Amino acid swaps in a nanobody against a DUF2185 domain-containing protein from Chryseobacterium

The target, a DUF2185 domain-containing protein from Chryseobacterium (possibly one domain of it): MNNLNREEYSMALEGWIMAKQDIKRIAELFPVNYVFNLSPEQVQWLKKNNSNKEFCVEIGVVKGQLTMILCPLDEKGTKVAVGEFPYCAFEVLENDLKLTEVQTYTIVKNALLSKDMRKIDNDSDMFFPITSQPIMEQDKAVNSIESWQNNGQDWFYAQYKEDKGRNIFNKFYVPSEKICHSDSDLSFVCSFGLKYSEIYQKQLPALIFIAFHKNLGNGESVETISNTYDYAKPCPPICRIPGEEY
The starting nanobody, 125 residues long: QVQLQESGGGLVQAGGSLRLSCAASGGTFSRLNMGWFRQAPGKEREFVAASTRAGGYTYYADSVRGRFTISRDNAKNTVYLEMNSLKPEDTAVYYCAADSRGFGLSSSADSYNFWGQGTQVTVSS

Backbone model:
């Protein structure tokens, strides 16, 4: 498991703070088609140390590479004092991701049995909302990732034009329920995404966590399992502690 | 495999205007940083202009700033270089270049992984 000591951790965080002030450094740190890989061991470490409905990931730079550093939170949302700092390096995606989403439909069959004991109406429907088909969680995740690939560069440039990069994220808050409450050995692929925020009325970065189950070798029967998607919120602007955006 | 084809070069008098086009095929144009370079006889290839993949931001060499404009039309898979107030010093072969690999605009030719064949621009005195 990749770990930083305290001095390396502090340097990694400072490295990102310095790099995000320089658009040329951003260019070097964000090659396209790169992801973070969160191992099952790192997930277990988070489960052991995190006591909040969220955990945090902090952005850093280690040996010229962008990193995601795991930051468990206590019940009050304060960083847990830990002796090690597990991290994921930003690495090229070597293989296509096979994404699976299982949908369940309700089929409504209506009939009338008349007083004469005769069937009068018999139809069968697939029931959908009038305005649209169900929005698949997979589609939301993929759209966010594609939007980042297409528009994330201009998002960075806009931050420099607006406020010299001060509003670029330092950390993300991740819902812990799906990541920390699974009983199986999960690994995650984590990608940046770009999502519109109604509250801020603009596009904001996100981290998209995609869960992958290990094949446990249940060869006699195969159950199709949907990938799980979690959407991490950036700080800034979506922070939990006054002043932490600095 | 991205392929780039320039057009619109030619002979023009000093003070005149010319628009270059570069059509891209064989890739996802909306994910390409696009740049223009030029090479005069006996000189090294030099940076002219670049545009971000979404087209919201541009970067120019000092020698052309205010005279040249890069733009792109992602629906047509085409990048343009509008050249105004042309000078004899602008005489060169103009190359279209693309970078598919990162979020940075660069003035270094080494950052671009796809190149067109070039189009000649000649500015007469």
């Amino acid at each position: 498991m990749n770990n930083l000591n305290r001095e390396e951790y502090s340097m990694a965080l400072e490295g990102w703070i310095m790099a995000k002030q320089d658009i040329k450094r951003i260019a070097e740190l964000f090659p396209v088609n790169y992801v973070f890989n969160l191992s099952p061991e790192q997930v277990q470490w988070l489960k052991k140390n995190n006591s909040n409905k969220e955990f945090c990931v902090e952005i850093g730079v280690v040996k010229g590479q962008l990193t995601m550093i795991l930051c468990p939170l206590d019940e009050k949302g304060t960083k847990v004092a830990v002796g090690e700092f597990p991290y994921c390096a930003f690495e090229v995606l070597e293989n296509d991701l096979k994404l699976t989403e299982v949908q369940t439909y309700t089929i409504v069959k209506n009939a009338l049995l008349s007083k004469d004991m005769r069937k009068i109406d018999n139809d069968s429907d697939m029931f959908f909302p009038i305005t649209s088909q169900p929005i698949m969680e997979q589609d939301k995740a993929v759209n966010s990732i594609e939007s980042w690939q297409n528009n994330g560069q201009d998002w960075f440039y806009a931050q420099y034009k607006e406020d010299k990069g001060r509003n670029i994220f330092n950390k993300f808050y991740v819902p812990s329920e799906k990541i920390c409450h699974s009983d199986s050995d999960l690994s995650f692929v984590c990608s940046f995404g770009l999502k519109y925020s109604e509250i801020y009325q603009k596009q904001l970065p996100a981290l998209i966590f995609i869960a992958f189950h290990k094949n446990l070798g249940n060869g006699e029967s195969v159950e199709t399992i949907s990938n799980t998607y979690d959407y991490a919120k950036p700080c800034p602007p979506i922070c939990r502690i006054p002043g932490e955006e600095y | 495999q991205v392929q780039l084809q320039e057009s619109g070069g030619g002979l023009v008098q000093a003070g005149g205007s010319l628009r270059l086009s570069c059509a891209a095929s064989g890739g996802t144009f909306s994910r390409l940083n696009m740049g223009w370079f030029r090479q005069a006889p006996g000189k090294e290839r030099e940076f002219v202009a670049a545009s971000t993949r979404a087209g919201g931001y541009t970067y120019y060499a000092d020698s052309v700033r205010g005279r040249f404009t890069i733009s792109r039309d992602n629906a047509k898979n085409t990048v343009y270089l509008e050249m105004n107030s042309l000078k004899p010093e602008d005489t060169a072969v103009y190359y279209c270049a693309a970078d598919s690999r990162g979020f940075g605009l660069s003035s270094s030719a080494d950052s671009y992984n796809f190149w067109g064949q070039g189009t000649q621009v000649t500015v007469s005195s």

Residues are numbered sequentially along each chain as shown, not by an antibody scheme. Everything here, structures and outcomes alike, was computed by a prediction model; no binding was measured.

The site on the target combined two helical stretches, Ile26 to Glu28 and Trp148 to Ala158, with the loop from Phe30 to Asn33. Phe30, Val32, Trp148 and Phe156 offered a greasy, aromatic surface. Gln149, Asn150, Gln153 and Asp154 offered polar groups, and Asp154 and Glu28 carried negative charge.

In the starting model, the binder's Phe103, in CDR3, sat among the target's Phe30, Val32, Trp148, Gly152, Gln153 and Phe156. CDR1 supplied Arg31, against Gln149 and hydrogen bonded to Asn150, and Asn33, hydrogen bonded to Gln153. CDR2 lay along the later helix: Thr52 and Tyr57 touched Tyr157, Arg53 reached the backbone of Gln149, and Thr52, Ala54, Gly56 and Tyr57 all gathered near Asp154. The backbones of Arg101 and Leu105 bonded to Val32 and Tyr157.

The first round combined serine 30 to arginine, alanine 54 to glutamine and phenylalanine 103 to tryptophan. Together they rendered the binder less potent at binding the target, by prediction. Residue 30 made only slight contact with the target's Asn150 before and after. Gln54 gave up Ala54's packing on Asp154 and bonded instead to the backbone of Asn150. Trp103 kept most of the aromatic pocket but lost Val32, perhaps because its larger ring system fitted less well. Contacts from Arg53, Tyr57 and Leu105 also went missing, so no single swap can be blamed. The starting design remained the parent sequence.

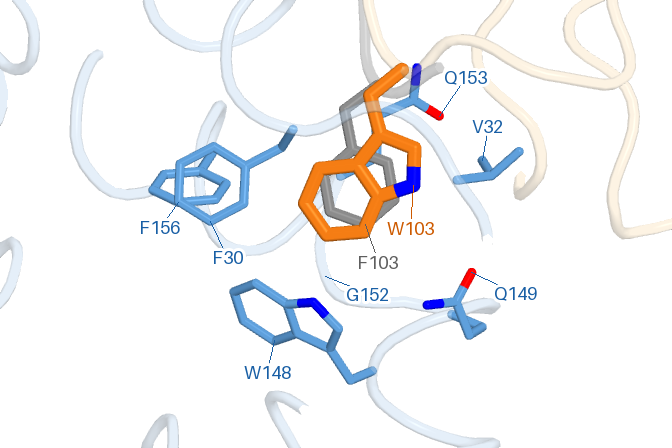
Close-up of phenylalanine 103 to tryptophan, old side chain gray, new one orange and target residues blue, including Phe30, Val32, Trp148 and Phe156. These views use one predicted model apiece and draw its polar contacts as dashes; some don't hold up in repeat predictions, and the text doesn't count them.

Consider next threonine 52 to proline with glycine 56 to threonine, which was predicted to worsen binding by a wide margin. In the parent sequence, Thr52 packed on the target's Gln153 and Tyr157 and hydrogen bonded to Asp154, while Gly56 used its backbone to bond to Asp154. The model could not place the variant with confidence, so its new contacts are unknown. Proline has no hydroxyl with which to replace threonine's bond, which may be part of the reason. The parent sequence stood.

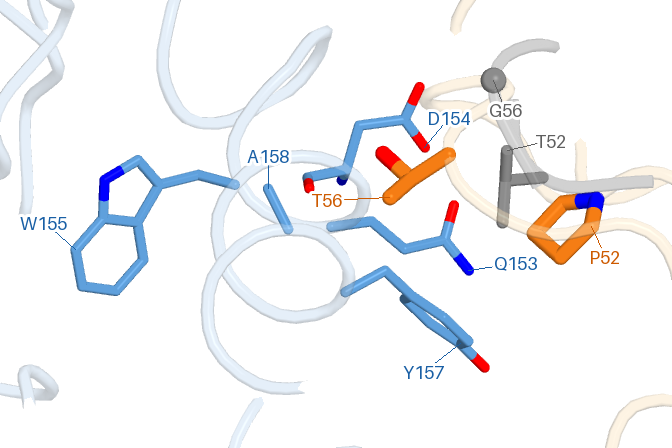
Close-up of threonine 52 to proline and glycine 56 to threonine, the variant laid onto the earlier design's pose, with target residues Gln153, Asp154 and Tyr157 among those drawn.

The third round brought serine 30 to leucine, serine 100 to methionine and arginine 101 to leucine. The predicted outcome was a large loss of binding to the target. Ser30 and Ser100 had only grazed Asn150 and Val32, and Arg101 met Val32 through a bond between the two backbones, not through its side chain. Those contacts do not explain so large a drop, and the variant had no reliable pose to consult. The parent sequence was unchanged.

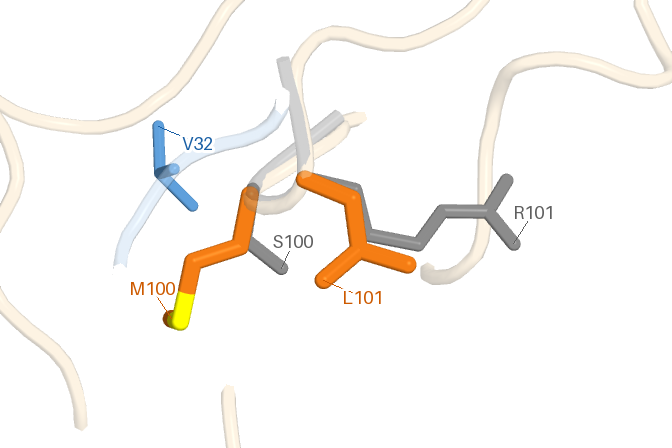
Close-up of arginine 101 to leucine and serine 100 to methionine, the variant laid onto the earlier design's pose, with the target's Val32.

Threonine 52 to phenylalanine, serine 100 to isoleucine and phenylalanine 103 to glutamine came next, and as a set they rendered the binder far less potent at binding the target, again by prediction. Phe103 had been the aromatic centre of the interface, and Thr52 had bonded to Asp154. The binding pose of the variant was uncertain. A likely contributor is polar glutamine in place of an aromatic ring among Phe30, Trp148 and Phe156, though the other two swaps may have mattered as well. The parent sequence carried on.

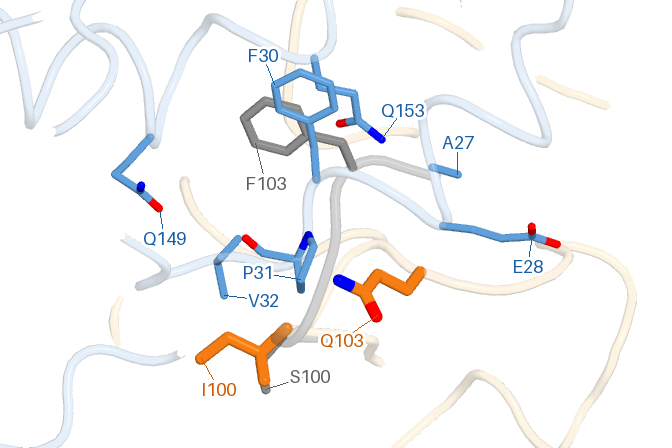
Close-up of phenylalanine 103 to glutamine and serine 100 to isoleucine, the variant laid onto the earlier design's pose, with target residues Ala27, Phe30, Val32 and Gln153 among those drawn.

Consider arginine 31 to serine with alanine 54 to glycine, a pair predicted to worsen binding severely. Arg31 had lain against the target's Gln149 and hydrogen bonded to Asn150; Ala54 had packed on Asp154. No trustworthy arrangement emerged for the variant. Both new side chains are smaller, so they probably offered less to the helix, but the round cannot say which loss weighed more. The parent sequence kept Arg31 and Ala54.

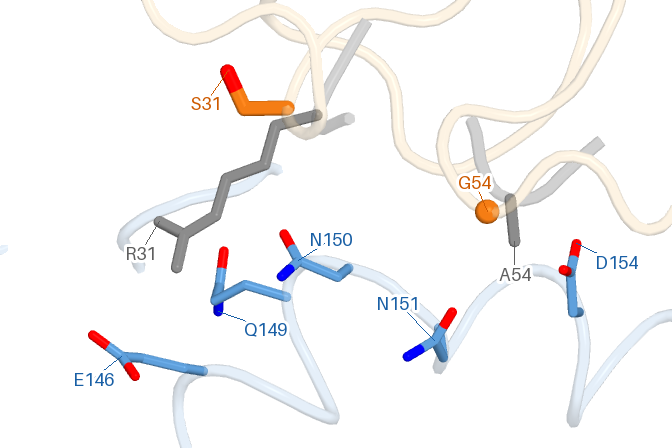
Close-up of alanine 54 to glycine and arginine 31 to serine, with target residues Gln149, Asn150 and Asp154 among those drawn.

The following round paired arginine 31 to glycine with glycine 56 to glutamate. The outcome, as modelled, was a large loss of binding to the target. Arg31 made the same contacts with Gln149 and Asn150 as before, and Gly56 sat close enough to Asp154 for a backbone hydrogen bond. The model gave no dependable pose for the variant. Glutamate would bring negative charge towards an aspartate, a plausible source of repulsion, while glycine 31 removed a side chain altogether. The parent sequence was still the starting design.

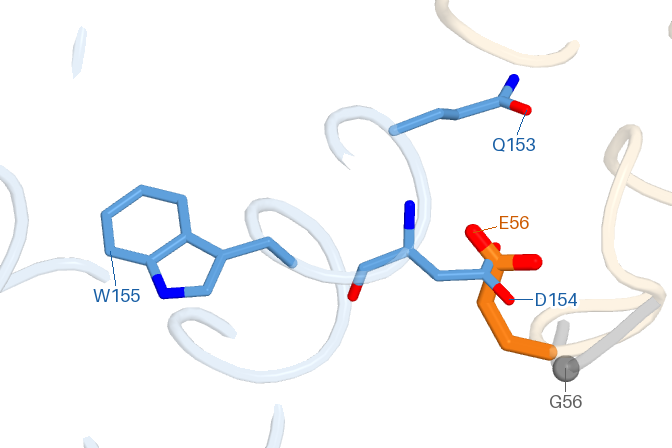
Close-up of glycine 56 to glutamate, the variant laid onto the earlier design's pose, with the target's Gln153, Asp154 and Trp155.

Alanine 54 to threonine and glycine 102 to leucine were then tried together, and the pair rendered the binder more potent at binding the target, by prediction. Thr54 still packed on Asp154 and now hydrogen bonded to it as well, as its added hydroxyl allows. Leu102 replaced a glycine that had only brushed Phe30, Pro31 and Val32; it packed on Glu28, and its backbone bonded to Gln153. Phe103 gained a backbone-to-backbone bond with Ala27. Some contacts from Arg53, Gly56 and Tyr57 were lost, and the two swaps were never separated. Both Thr54 and Leu102 entered the parent sequence.

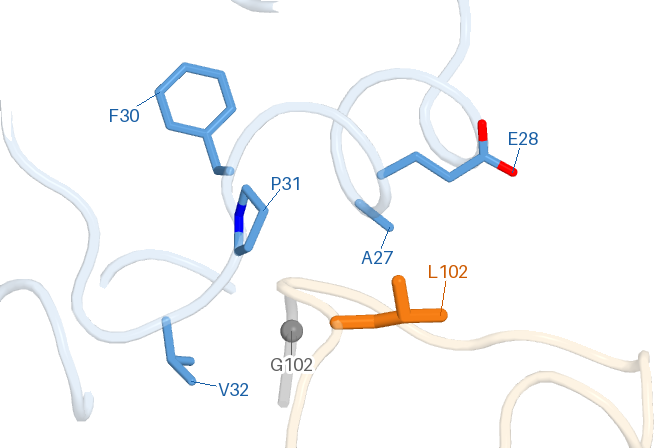
Close-up of glycine 102 to leucine, with target residues Ala27, Glu28, Phe30, Pro31 and Val32.

Consider, on that new parent, glycine 56 to aspartate and arginine 101 to lysine, which together were predicted to worsen binding. Gly56 by now barely met Asp154, and Asp56 placed a second negative charge beside it, the likeliest reason for the decline. Lys101 kept the backbone bond to Val32 that Arg101 had made. Arg31 gained packing on Asn150, but Arg53 lost its own there and Leu102 came away from Glu28. The parent sequence held.

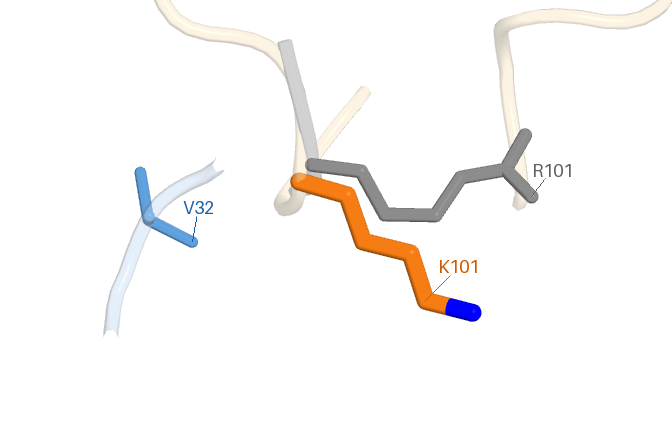
Close-up of arginine 101 to lysine, with the target's Val32.

Next came arginine 31 to leucine and phenylalanine 103 to threonine. The predicted outcome was a large loss of binding to the target. Arg31 had bonded to Asn150, and Phe103 had packed on Ala27, Phe30, Trp148, Gly152, Gln153 and Phe156. The variant could not be positioned with any assurance. Leucine cannot form arginine's side-chain hydrogen bond, and threonine is a small, non-aromatic stand-in for phenylalanine, so either swap may have hurt. The parent sequence did not change.

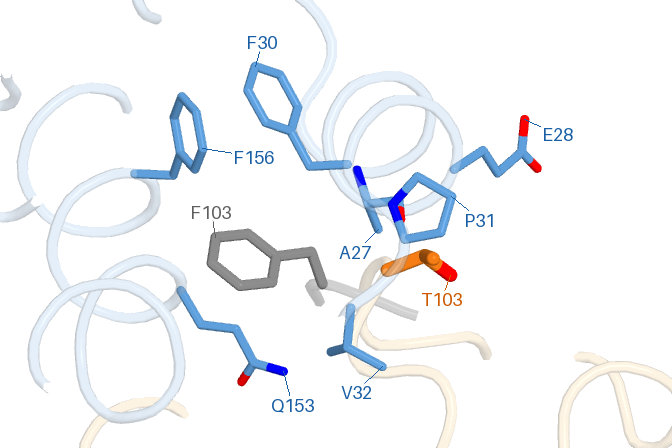
Close-up of phenylalanine 103 to threonine, the variant laid onto the earlier design's pose, with target residues Ala27, Phe30, Gln153 and Phe156 among those drawn.

Glycine 56 to histidine, phenylalanine 103 to leucine and leucine 105 to asparagine followed. In combination they rendered the binder much less potent at binding the target, according to the model. Gly56 had little contact to lose. Phe103 was in the same aromatic pocket, and Leu105 packed on Tyr157 and bonded to it through its backbone. The variant's pose was too doubtful to read. Leucine is greasy but lacks the aromatic ring, which may have counted against it; asparagine is also a more polar partner for Tyr157. The parent sequence stayed in place.

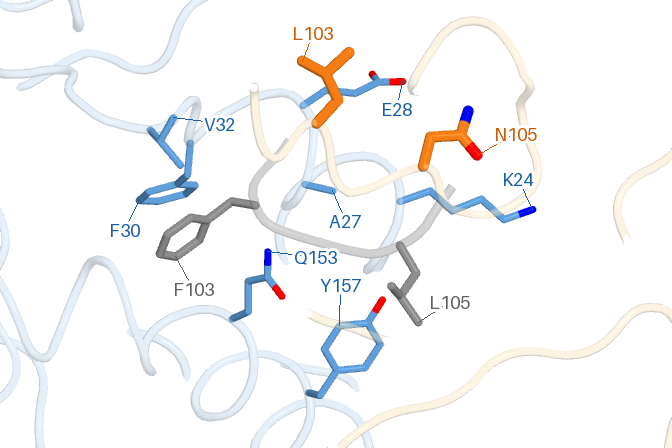
Close-up of phenylalanine 103 to leucine and leucine 105 to asparagine, the variant laid onto the earlier design's pose, with target residues Ala27, Phe30, Gln153 and Tyr157 among those drawn.

Consider arginine 53 to asparagine, glycine 56 to serine and leucine 102 to methionine, a trio predicted to improve binding. Asn53 exchanged Arg53's bond to the backbone of Gln149 for one to the backbone of Asn150. Ser56 hydrogen bonded to Asp154, which Gly56 had barely touched; a small, uncharged hydroxyl plausibly suits that aspartate. Met102 packed on Ala27 instead of Glu28 and lost its backbone bond to Gln153, but the backbone of Gly104 now made one. Phe103 also packed on Val32. The gain belongs to the set, and all three swaps joined Thr54 in the parent sequence.

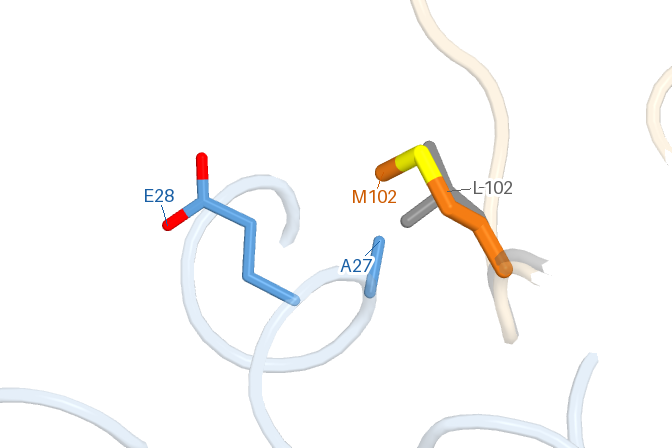
Close-up of leucine 102 to methionine, with the target's Ala27 and Glu28.

The next round held arginine 101 to glutamine and leucine 105 to serine. The outcome was a large loss of binding to the target, as predicted. In the parent sequence both residues worked through their backbones, Arg101 with Val32 and Leu105 with Tyr157. Changing a side chain need not remove such bonds, so the listed contacts do not account for the result, and the variant's placement was unclear. The parent sequence remained as it was.

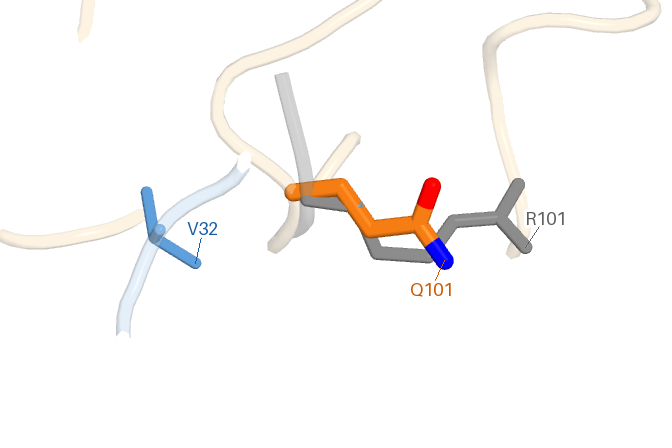
Close-up of arginine 101 to glutamine, the variant laid onto the earlier design's pose, with the target's Val32.

Asparagine 53 to tyrosine, threonine 54 to glutamine and tyrosine 57 to aspartate were combined next, and they rendered the binder far less potent at binding the target, by prediction. Asn53 had bonded to the backbone of Asn150, Thr54 had bonded to and packed on Asp154, and Tyr57 had packed on Asp154 and Tyr157. How the variant would sit was left unresolved. Asp57 would put negative charge near Asp154, a probable handicap, though the other swaps cannot be excused. The parent sequence was retained.

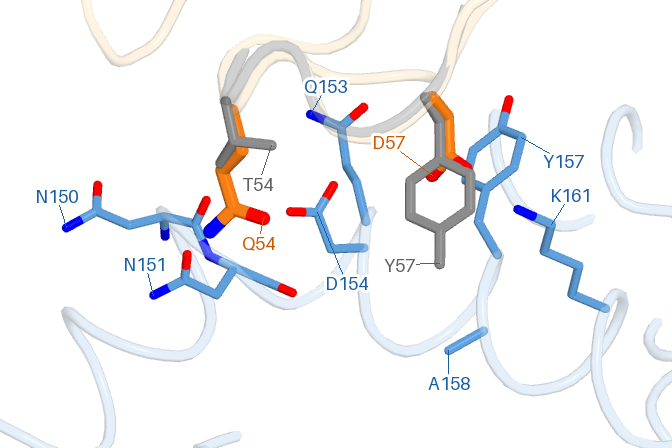
Close-up of tyrosine 57 to aspartate and threonine 54 to glutamine, the variant laid onto the earlier design's pose, with target residues Asn150, Asp154 and Tyr157 among those drawn.

Consider, lastly, serine 100 to threonine, arginine 101 to asparagine and glycine 104 to threonine, which were predicted to worsen binding greatly. Ser100 barely met Val32, Arg101 held it by a backbone bond, and Gly104 bonded to Gln153 through its own backbone. The variant had no well-supported pose. Threonine adds bulk where glycine had no side chain, which may have disturbed that stretch, but the round does not isolate it. The parent sequence stood once more.

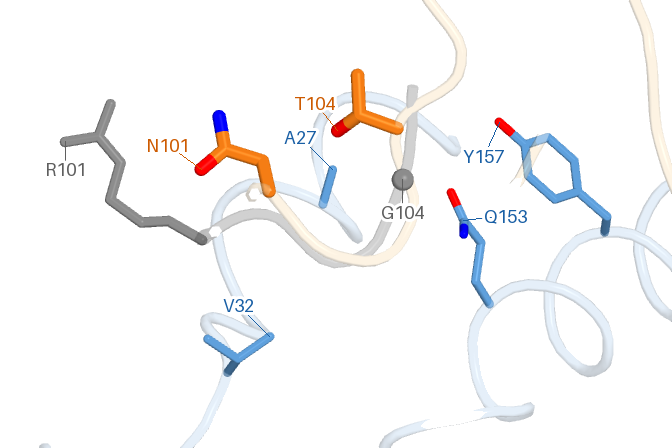
Close-up of glycine 104 to threonine and arginine 101 to asparagine, with the target's Ala27, Val32, Gln153 and Tyr157.

The best design of the run was therefore the parent sequence carrying Asn53, Thr54, Ser56 and Met102. It was predicted to bind far better than the starting nanobody, with moderate confidence in its modelled interface: QVQLQESGGGLVQAGGSLRLSCAASGGTFSRLNMGWFRQAPGKEREFVAASTNTGSYTYYADSVRGRFTISRDNAKNTVYLEMNSLKPEDTAVYYCAADSRMFGLSSSADSYNFWGQGTQVTVSS

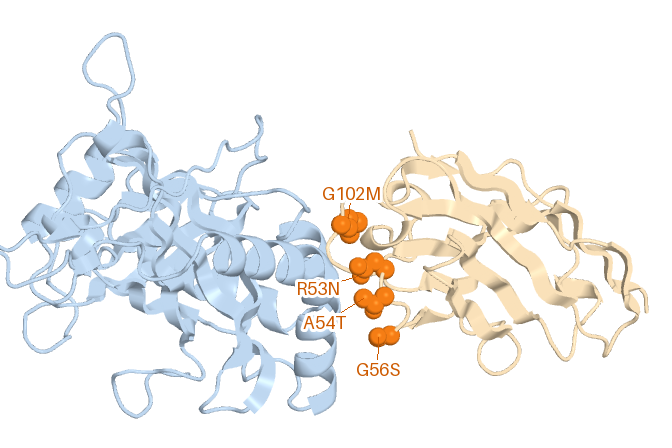
The whole final complex, target pale blue and binder pale orange, with the side chains that differ from the start shown as orange spheres.

What the predictions favor is an aromatic anchor with small polar groups beside it. Phenylalanine at 103 belongs among the target's Phe30, Val32, Trp148 and Phe156; tryptophan, glutamine, threonine and leucine all appeared there in weaker combinations. Arginine at 31 suits Gln149 and Asn150, and serine, glycine and leucine in its place all came with large predicted losses. None of these was tested alone.

Around Asp154, small hydroxyl side chains look best: threonine at 54 and serine at 56, each bonded to it in the final model. Acidic residues at 56 or 57 are best avoided, since they bring like charge towards that aspartate. Threonine at 52 is worth keeping, although it ended up only packing on Tyr157, so its early bond to Asp154 was evidently not essential. Asparagine at 53 can reach the backbone of Asn150, and tyrosine at 57 can cover Asp154 and Tyr157.

In CDR3, a flexible greasy side chain at 102 is favored, with leucine and then methionine both arriving in improved sets. Arginine 101, Gly104 and Leu105 meet the target largely through their backbones, yet every set that altered them was predicted to do worse. The contacts do not fully say why, so the cautious course is to leave them alone and to change one position at a time where the cause matters.